# Mutations at the interface of a minibinder and phosphoglycerate mutase

The target was 2,3-bisphosphoglycerate-dependent phosphoglycerate mutase from Bacillales.

Target sequence: MKGSEKTFYLIRHCQAEGQHPQAELTVEGRAQADRLARFFAQVEISYIVSSPYVRAIESIEPTLKQKGLELNTDIRLSERVLGLGNLPDWLDHLERSFNNMELKLAGGESGSEAAERGIAAVSAVPHQSIVVTYGNLLALLLNHWDPGFGFAEWRNLSNPDIFKITHDGQSAIVERVWN

Starting minibinder sequence: DDDDELDEIAIAALKRLYRIVFGSSNSKFAKQIEKYYRQLRKDFSAKEAFKFLVAQALAYALGSNNGIQ

Every structure and every verdict on binding below was a computed prediction, not a measurement.

## 1. Ser25→Asn

Ser25→Asn left predicted binding about the same. Position 25 lay in a binder loop, where neither serine nor asparagine made lasting contact with the target, so the exchange of small polar side chains probably had little to act on. The starting sequence remained the working design.

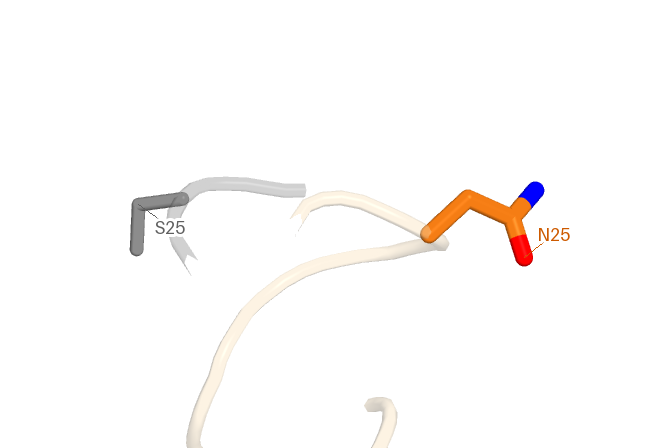
Ser25→Asn, with the old side chain in gray and the new in orange; target residues, blue in the close-ups, were too distant to draw here. Throughout, dashed lines are the polar contacts of just the one model drawn; the text counts only contacts that most of the models share.

## 2. Leu53→Met

The design with Leu53→Met came out level in the prediction and was not kept. At this position in the binder's third helix, both hydrophobic side chains only grazed the target's Ile75. Elsewhere, binder Phe29 lost its packing against the target's Pro52 and Tyr53, without evident cost.

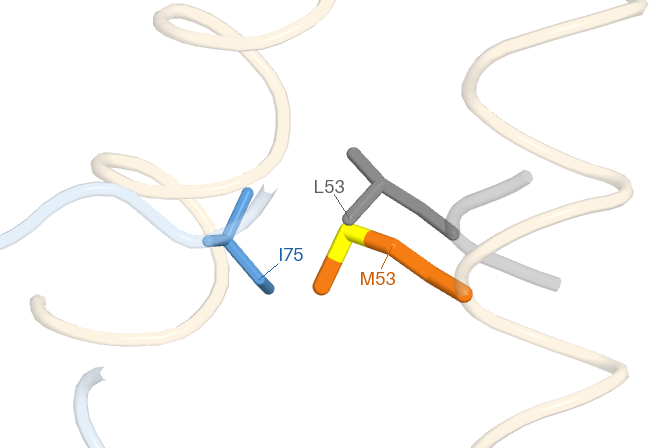
Leu53→Met beside the target's Ile75.

## 3. Gln69→Asp

Gln69→Asp made no appreciable difference to predicted binding. The binder's last residue kept its backbone hydrogen bonds to the target's Arg12 and Gly135 and its contact with Gln19. Aspartate added a hydrogen bond to target His13, packing against His13 and Tyr134, and a salt bridge with target Arg55.

It also brought a negative charge near target Glu79, while binder Lys51 came close to target Lys104. These like-charge pairings may have offset the gains. Glutamine stayed.

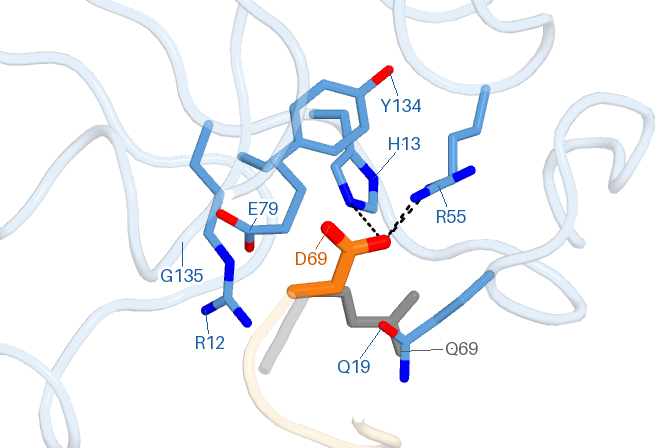
Gln69→Asp among the target's Arg12, His13, Gln19, Arg55, Glu79, Tyr134 and Gly135.

## 4. Ala55→Arg

With Ala55→Arg, the design was predicted to bind better. Alanine, in the binder's third helix, had scarcely reached the target's Gly107. Arginine lay against target Val81, Gly108 and Glu109 and formed hydrogen bonds to the backbone of Gly107 and Gly108.

Glycines leave a loop's backbone accessible, and arginine carries hydrogen-bond donors at the end of a long chain. That match apparently outweighed the nearby positive charge of target Lys104. This became the working design.

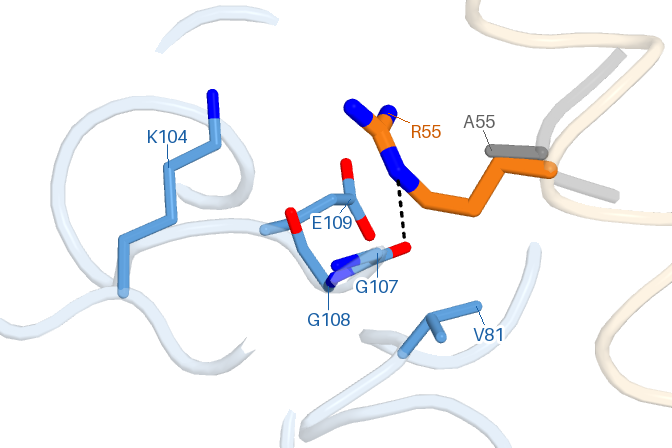
Ala55→Arg with the target's Val81, Lys104, Gly107, Gly108 and Glu109.

## 5. Asn65→His

Asn65→His was expected neither to help nor to hurt. In the binder's terminal loop, Asn65 had made a backbone hydrogen bond to target Gln19. Histidine instead rested against target Leu87 and Trp90 and hydrogen-bonded to the latter, while binder Asn66 switched its backbone bond from Trp90 to Gln19. The loop seemed to have traded partners without net gain, and the mutation was set aside.

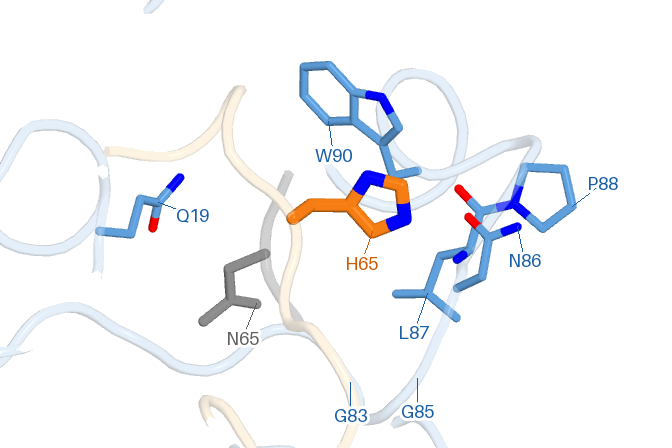
Asn65→His near the target's Gln19, Leu87 and Trp90.

## 6. Gln69→Arg

Predicted binding was weaker after Gln69→Arg. In the working design, the terminal glutamine hydrogen-bonded to the target's Arg12, Gln19, Arg55 and Gly135 and sat against Gln19 and Glu79. Arginine kept only glancing contact with target Arg12, His13 and Gln19.

A site already flanked by arginines had accepted glutamine and aspartate, so the longer, positive side chain was probably a poor match in size, charge or both. It was rejected.

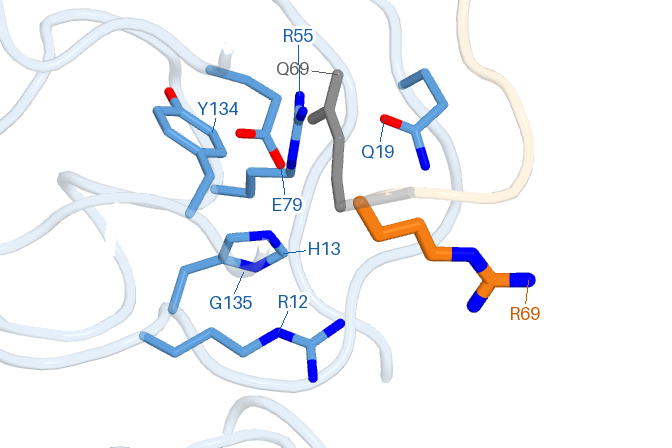
Gln69→Arg with the target's Arg12, His13, Gln19, Arg55, Glu79 and Gly135.

## 7. Arg55→Asn

The binder mutation Arg55→Asn came out behind in the prediction. Asparagine merely brushed target Gly107, giving up the packing against Val81, Gly108 and Glu109 and the hydrogen bonds to the glycines. Some contacts elsewhere also disappeared, including that of binder Phe52 with target Ile75. Asparagine can donate hydrogen bonds but, like alanine, was probably too short to engage this loop. Arginine was retained.

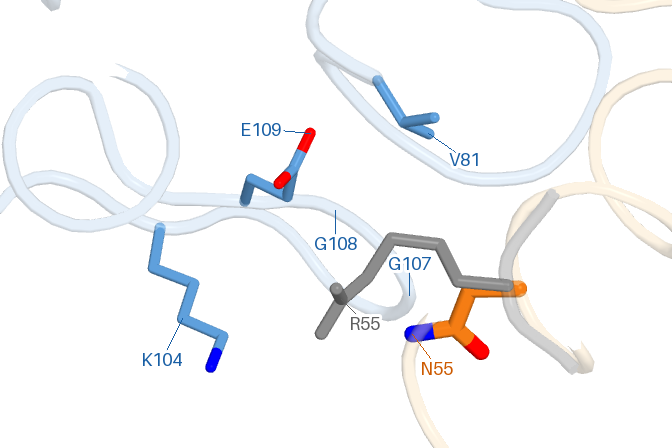
Arg55→Asn facing the target's Val81, Lys104, Gly107, Gly108 and Glu109.

## 8. Tyr60→Ser

The Tyr60→Ser design was predicted to bind about as well as the working design. Tyrosine, in the binder's third helix, had leaned on the target's His20 and Pro21, whereas serine touched only Pro21. The aromatic ring and its contact with His20 therefore appeared dispensable, although removing them brought no advantage. The working design was unchanged.

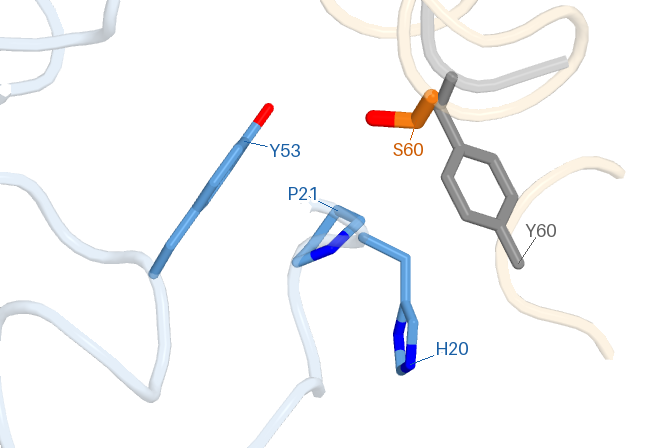
Tyr60→Ser beside the target's His20, Pro21 and Tyr53.

## 9. Tyr36→Val/Arg55→Tyr

Tyr36→Val/Arg55→Tyr made predicted binding far weaker and was discarded. The binder could no longer be placed reliably on the target, so no new contacts could be read.

Tyr36, in the binder's second helix, had covered the target's Pro52 and Ile75, and binder Arg55 had held the loop around target Gly108. Valine offers less surface than tyrosine, and tyrosine lacks arginine's charge and flexibility. Both patches may have suffered, but the loss could not be divided between the mutations.

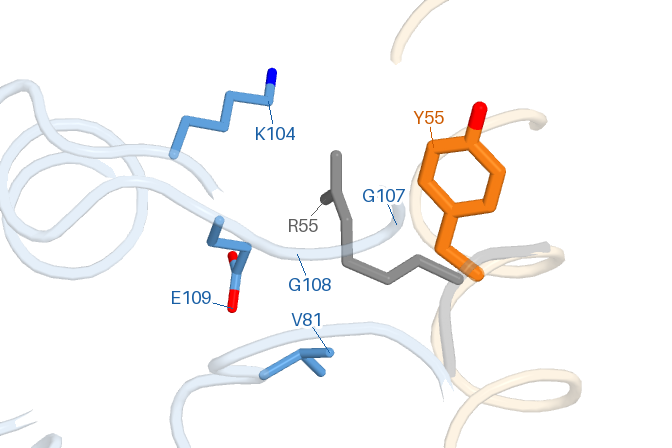
Arg55→Tyr with the target's Val81, Lys104, Gly107, Gly108 and Glu109.

## 10. Leu40→Val

Leu40→Val came out ahead in the prediction. Leucine, in the binder's second helix, had packed against the target's Ile75 and Arg76, which the shorter valine only skimmed. Neighboring binder Gln39 gained contact with target Asp74, while binder Gln69 lost its contacts with target Arg55 and Glu79.

A smaller side chain may have let the helix settle more comfortably, but the contacts did not clearly explain the gain. Val40 joined Arg55 in the working design.

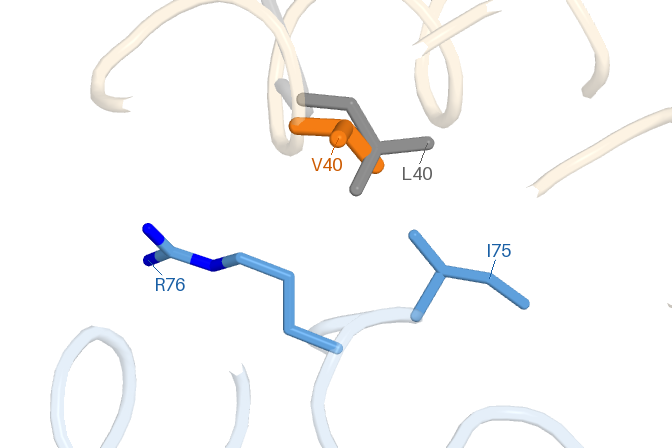
Leu40→Val beside the target's Ile75 and Arg76.

## 11. Ala59→Leu/Ile68→Phe

The design carrying Ala59→Leu/Ile68→Phe was predicted to bind worse. In the binder's third helix, Leu59 kept alanine's contact with target Val81 and added Leu84. In the terminal loop, Ile68 had nestled among the target's Glu79, Leu82, Trp90, Leu94 and Asn136, of which phenylalanine retained only Trp90.

The rigid ring may have fitted poorly in a pocket that accommodated a branched aliphatic chain, though neither mutation was tested alone. Both were dropped.

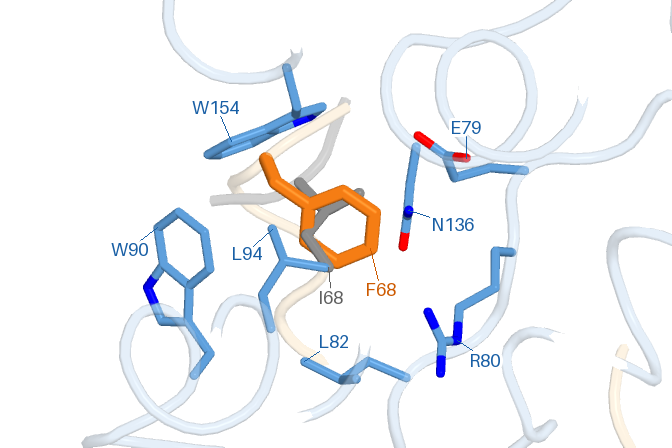
Ile68→Phe with the target's Glu79, Leu82, Trp90, Leu94 and Asn136.

## 12. Asn66→Tyr

After Asn66→Tyr, predicted binding was essentially unchanged. Where the loop asparagine had lightly touched target Trp90, tyrosine lay against Leu87 and Trp90 and formed hydrogen bonds with Gln19 and Gly83. The hydrogen bond to target Gly85 passed from binder Gly63 to Ser64. The richer contacts did not translate into an advantage, and the mutation was not carried forward.

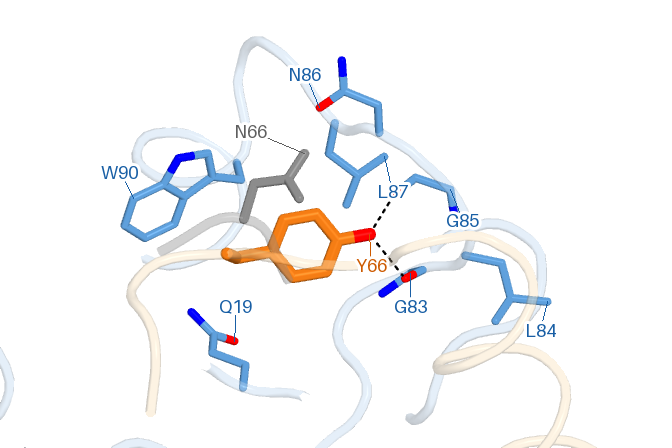
Asn66→Tyr among the target's Gln19, Gly83, Gly85, Leu87 and Trp90.

## 13. Tyr60→His/Asn66→Thr

Tyr60→His/Asn66→Thr finished level with the working design in the prediction. Binder His60, like serine before it, kept contact with target Pro21 and lost His20. Binder Thr66 rested on target Val81 instead of grazing Trp90. The result agreed with the tolerance already seen at each position, and neither mutation was adopted.

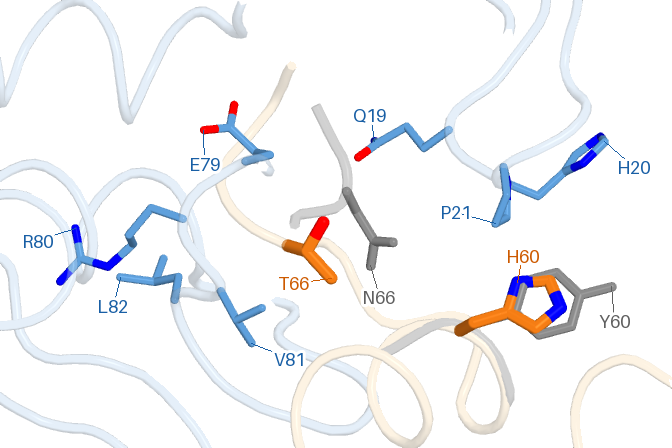
Tyr60→His/Asn66→Thr near the target's Gln19, His20, Pro21 and Val81.

## 14. Asn65→Asp

Asn65→Asp had no clear effect on predicted binding. Asparagine, which in the current working design lay against target Leu82, gave way to an aspartate only loosely touching Gly85, Asn86 and Leu87. Binder Gly63 lost its backbone bond to target Gly85, while binder Asn66 gained packing against Trp90. The loop again appeared to compensate by rearranging, and asparagine was kept.

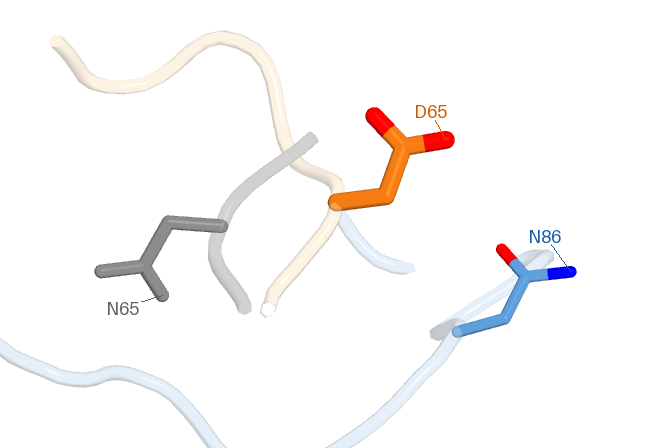
Asn65→Asp beside the target's Asn86.

## 15. Leu58→Met/Tyr60→Ile

Predicted binding was stronger with Leu58→Met/Tyr60→Ile. Both positions lay in the binder's third helix: methionine preserved leucine's contact with target Leu84, and isoleucine kept Pro21 while releasing His20.

The new contacts arose elsewhere. Binder Arg55 lost its hydrogen bond to target Gly107 but formed a salt bridge with Glu109, and binder Phe22 and Asn66 gained packing against target Gln22 and Trp90, respectively. A small adjustment in how the helix sat could account for the benefit, although neither mutation could be credited separately. Both entered the working design.

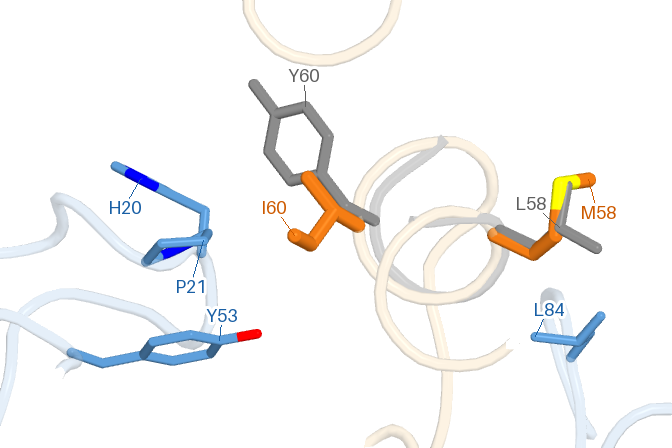
Leu58→Met/Tyr60→Ile with the target's His20, Pro21, Tyr53 and Leu84.

## 16. Tyr36→Trp/Ile68→Ala

The Tyr36→Trp/Ile68→Ala design came out neither ahead nor behind in the prediction. Binder Trp36 covered the target's Pro52 and Ile75 as tyrosine had, though binder Phe29 lost its hold on both. Ala68 made no persistent contact, vacating the pocket around target Leu82 and Trp90.

The contacts did not explain why these losses cost so little. The larger ring might have compensated, or Ile68 might have mattered less than its packing suggested. The pair was not kept.

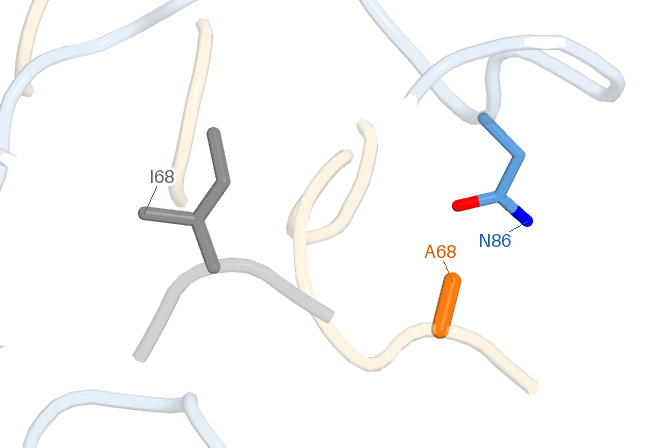
Ile68→Ala with the target's Asn86.

## 17. Phe29→Tyr/Tyr36→Asp

With Phe29→Tyr/Tyr36→Asp, the design was predicted to bind far worse, and no dependable bound arrangement emerged. Both original rings had projected from the binder's second helix onto the target's Pro52 and Ile75, with Phe29 also reaching Tyr53.

Burying a hydroxyl and a carboxylate against this largely nonpolar patch would mean stripping away their water with little in return. Aspartate was the more drastic change, but its effect was not isolated. The working design stood.

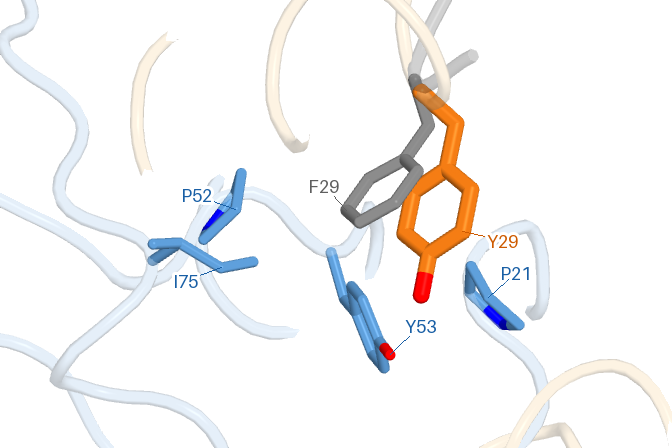
Phe29→Tyr with the target's Pro21, Pro52, Tyr53 and Ile75.

## The final design and what the target favored

The best design was that of step 15, carrying Leu40→Val/Ala55→Arg/Leu58→Met/Tyr60→Ile. It was predicted to bind far better than the starting minibinder, with a confidently modeled interface.

Final sequence: DDDDELDEIAIAALKRLYRIVFGSSNSKFAKQIEKYYRQVRKDFSAKEAFKFLVRQAMAIALGSNNGIQ

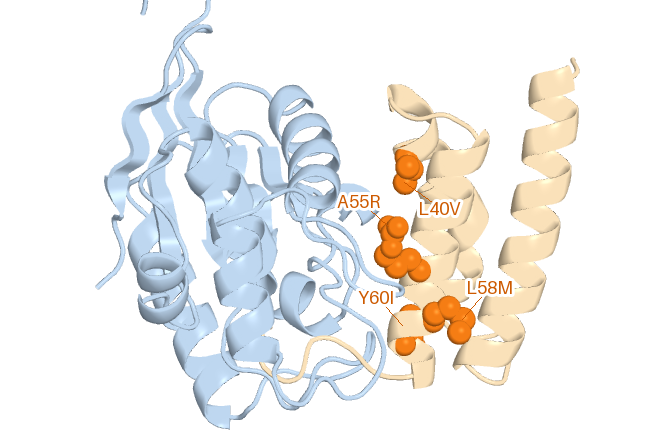
The final complex, with the target in pale blue, the binder in pale orange and the mutated side chains as orange spheres.

The predictions most clearly favored a long, positive hydrogen-bond donor at binder position 55, where arginine reached the target's Val81, Gly108 and Glu109. They also appeared to favor aromatic cover over target Pro52 and Ile75, supplied by binder Phe29 and Tyr36. Nearby, binder Lys35, Gln39 and Asp43 provided polar contacts, and Phe44 and Phe52 added packing, though none of these was varied. Valine was preferred to leucine at position 40, and Met58 with Ile60 was the favored hydrophobic pair against target Leu84 and Pro21.

In the binder's terminal loop, position 69 accepted glutamine or aspartate, and extra contacts at 65 and 66 brought no predicted gain. The changes expected to hurt were a short side chain at 55, arginine at 69, and the bulkier combination of Leu59 and Phe68. The largest predicted losses came from the designs that removed the aromatic ring at 36, each alongside another mutation.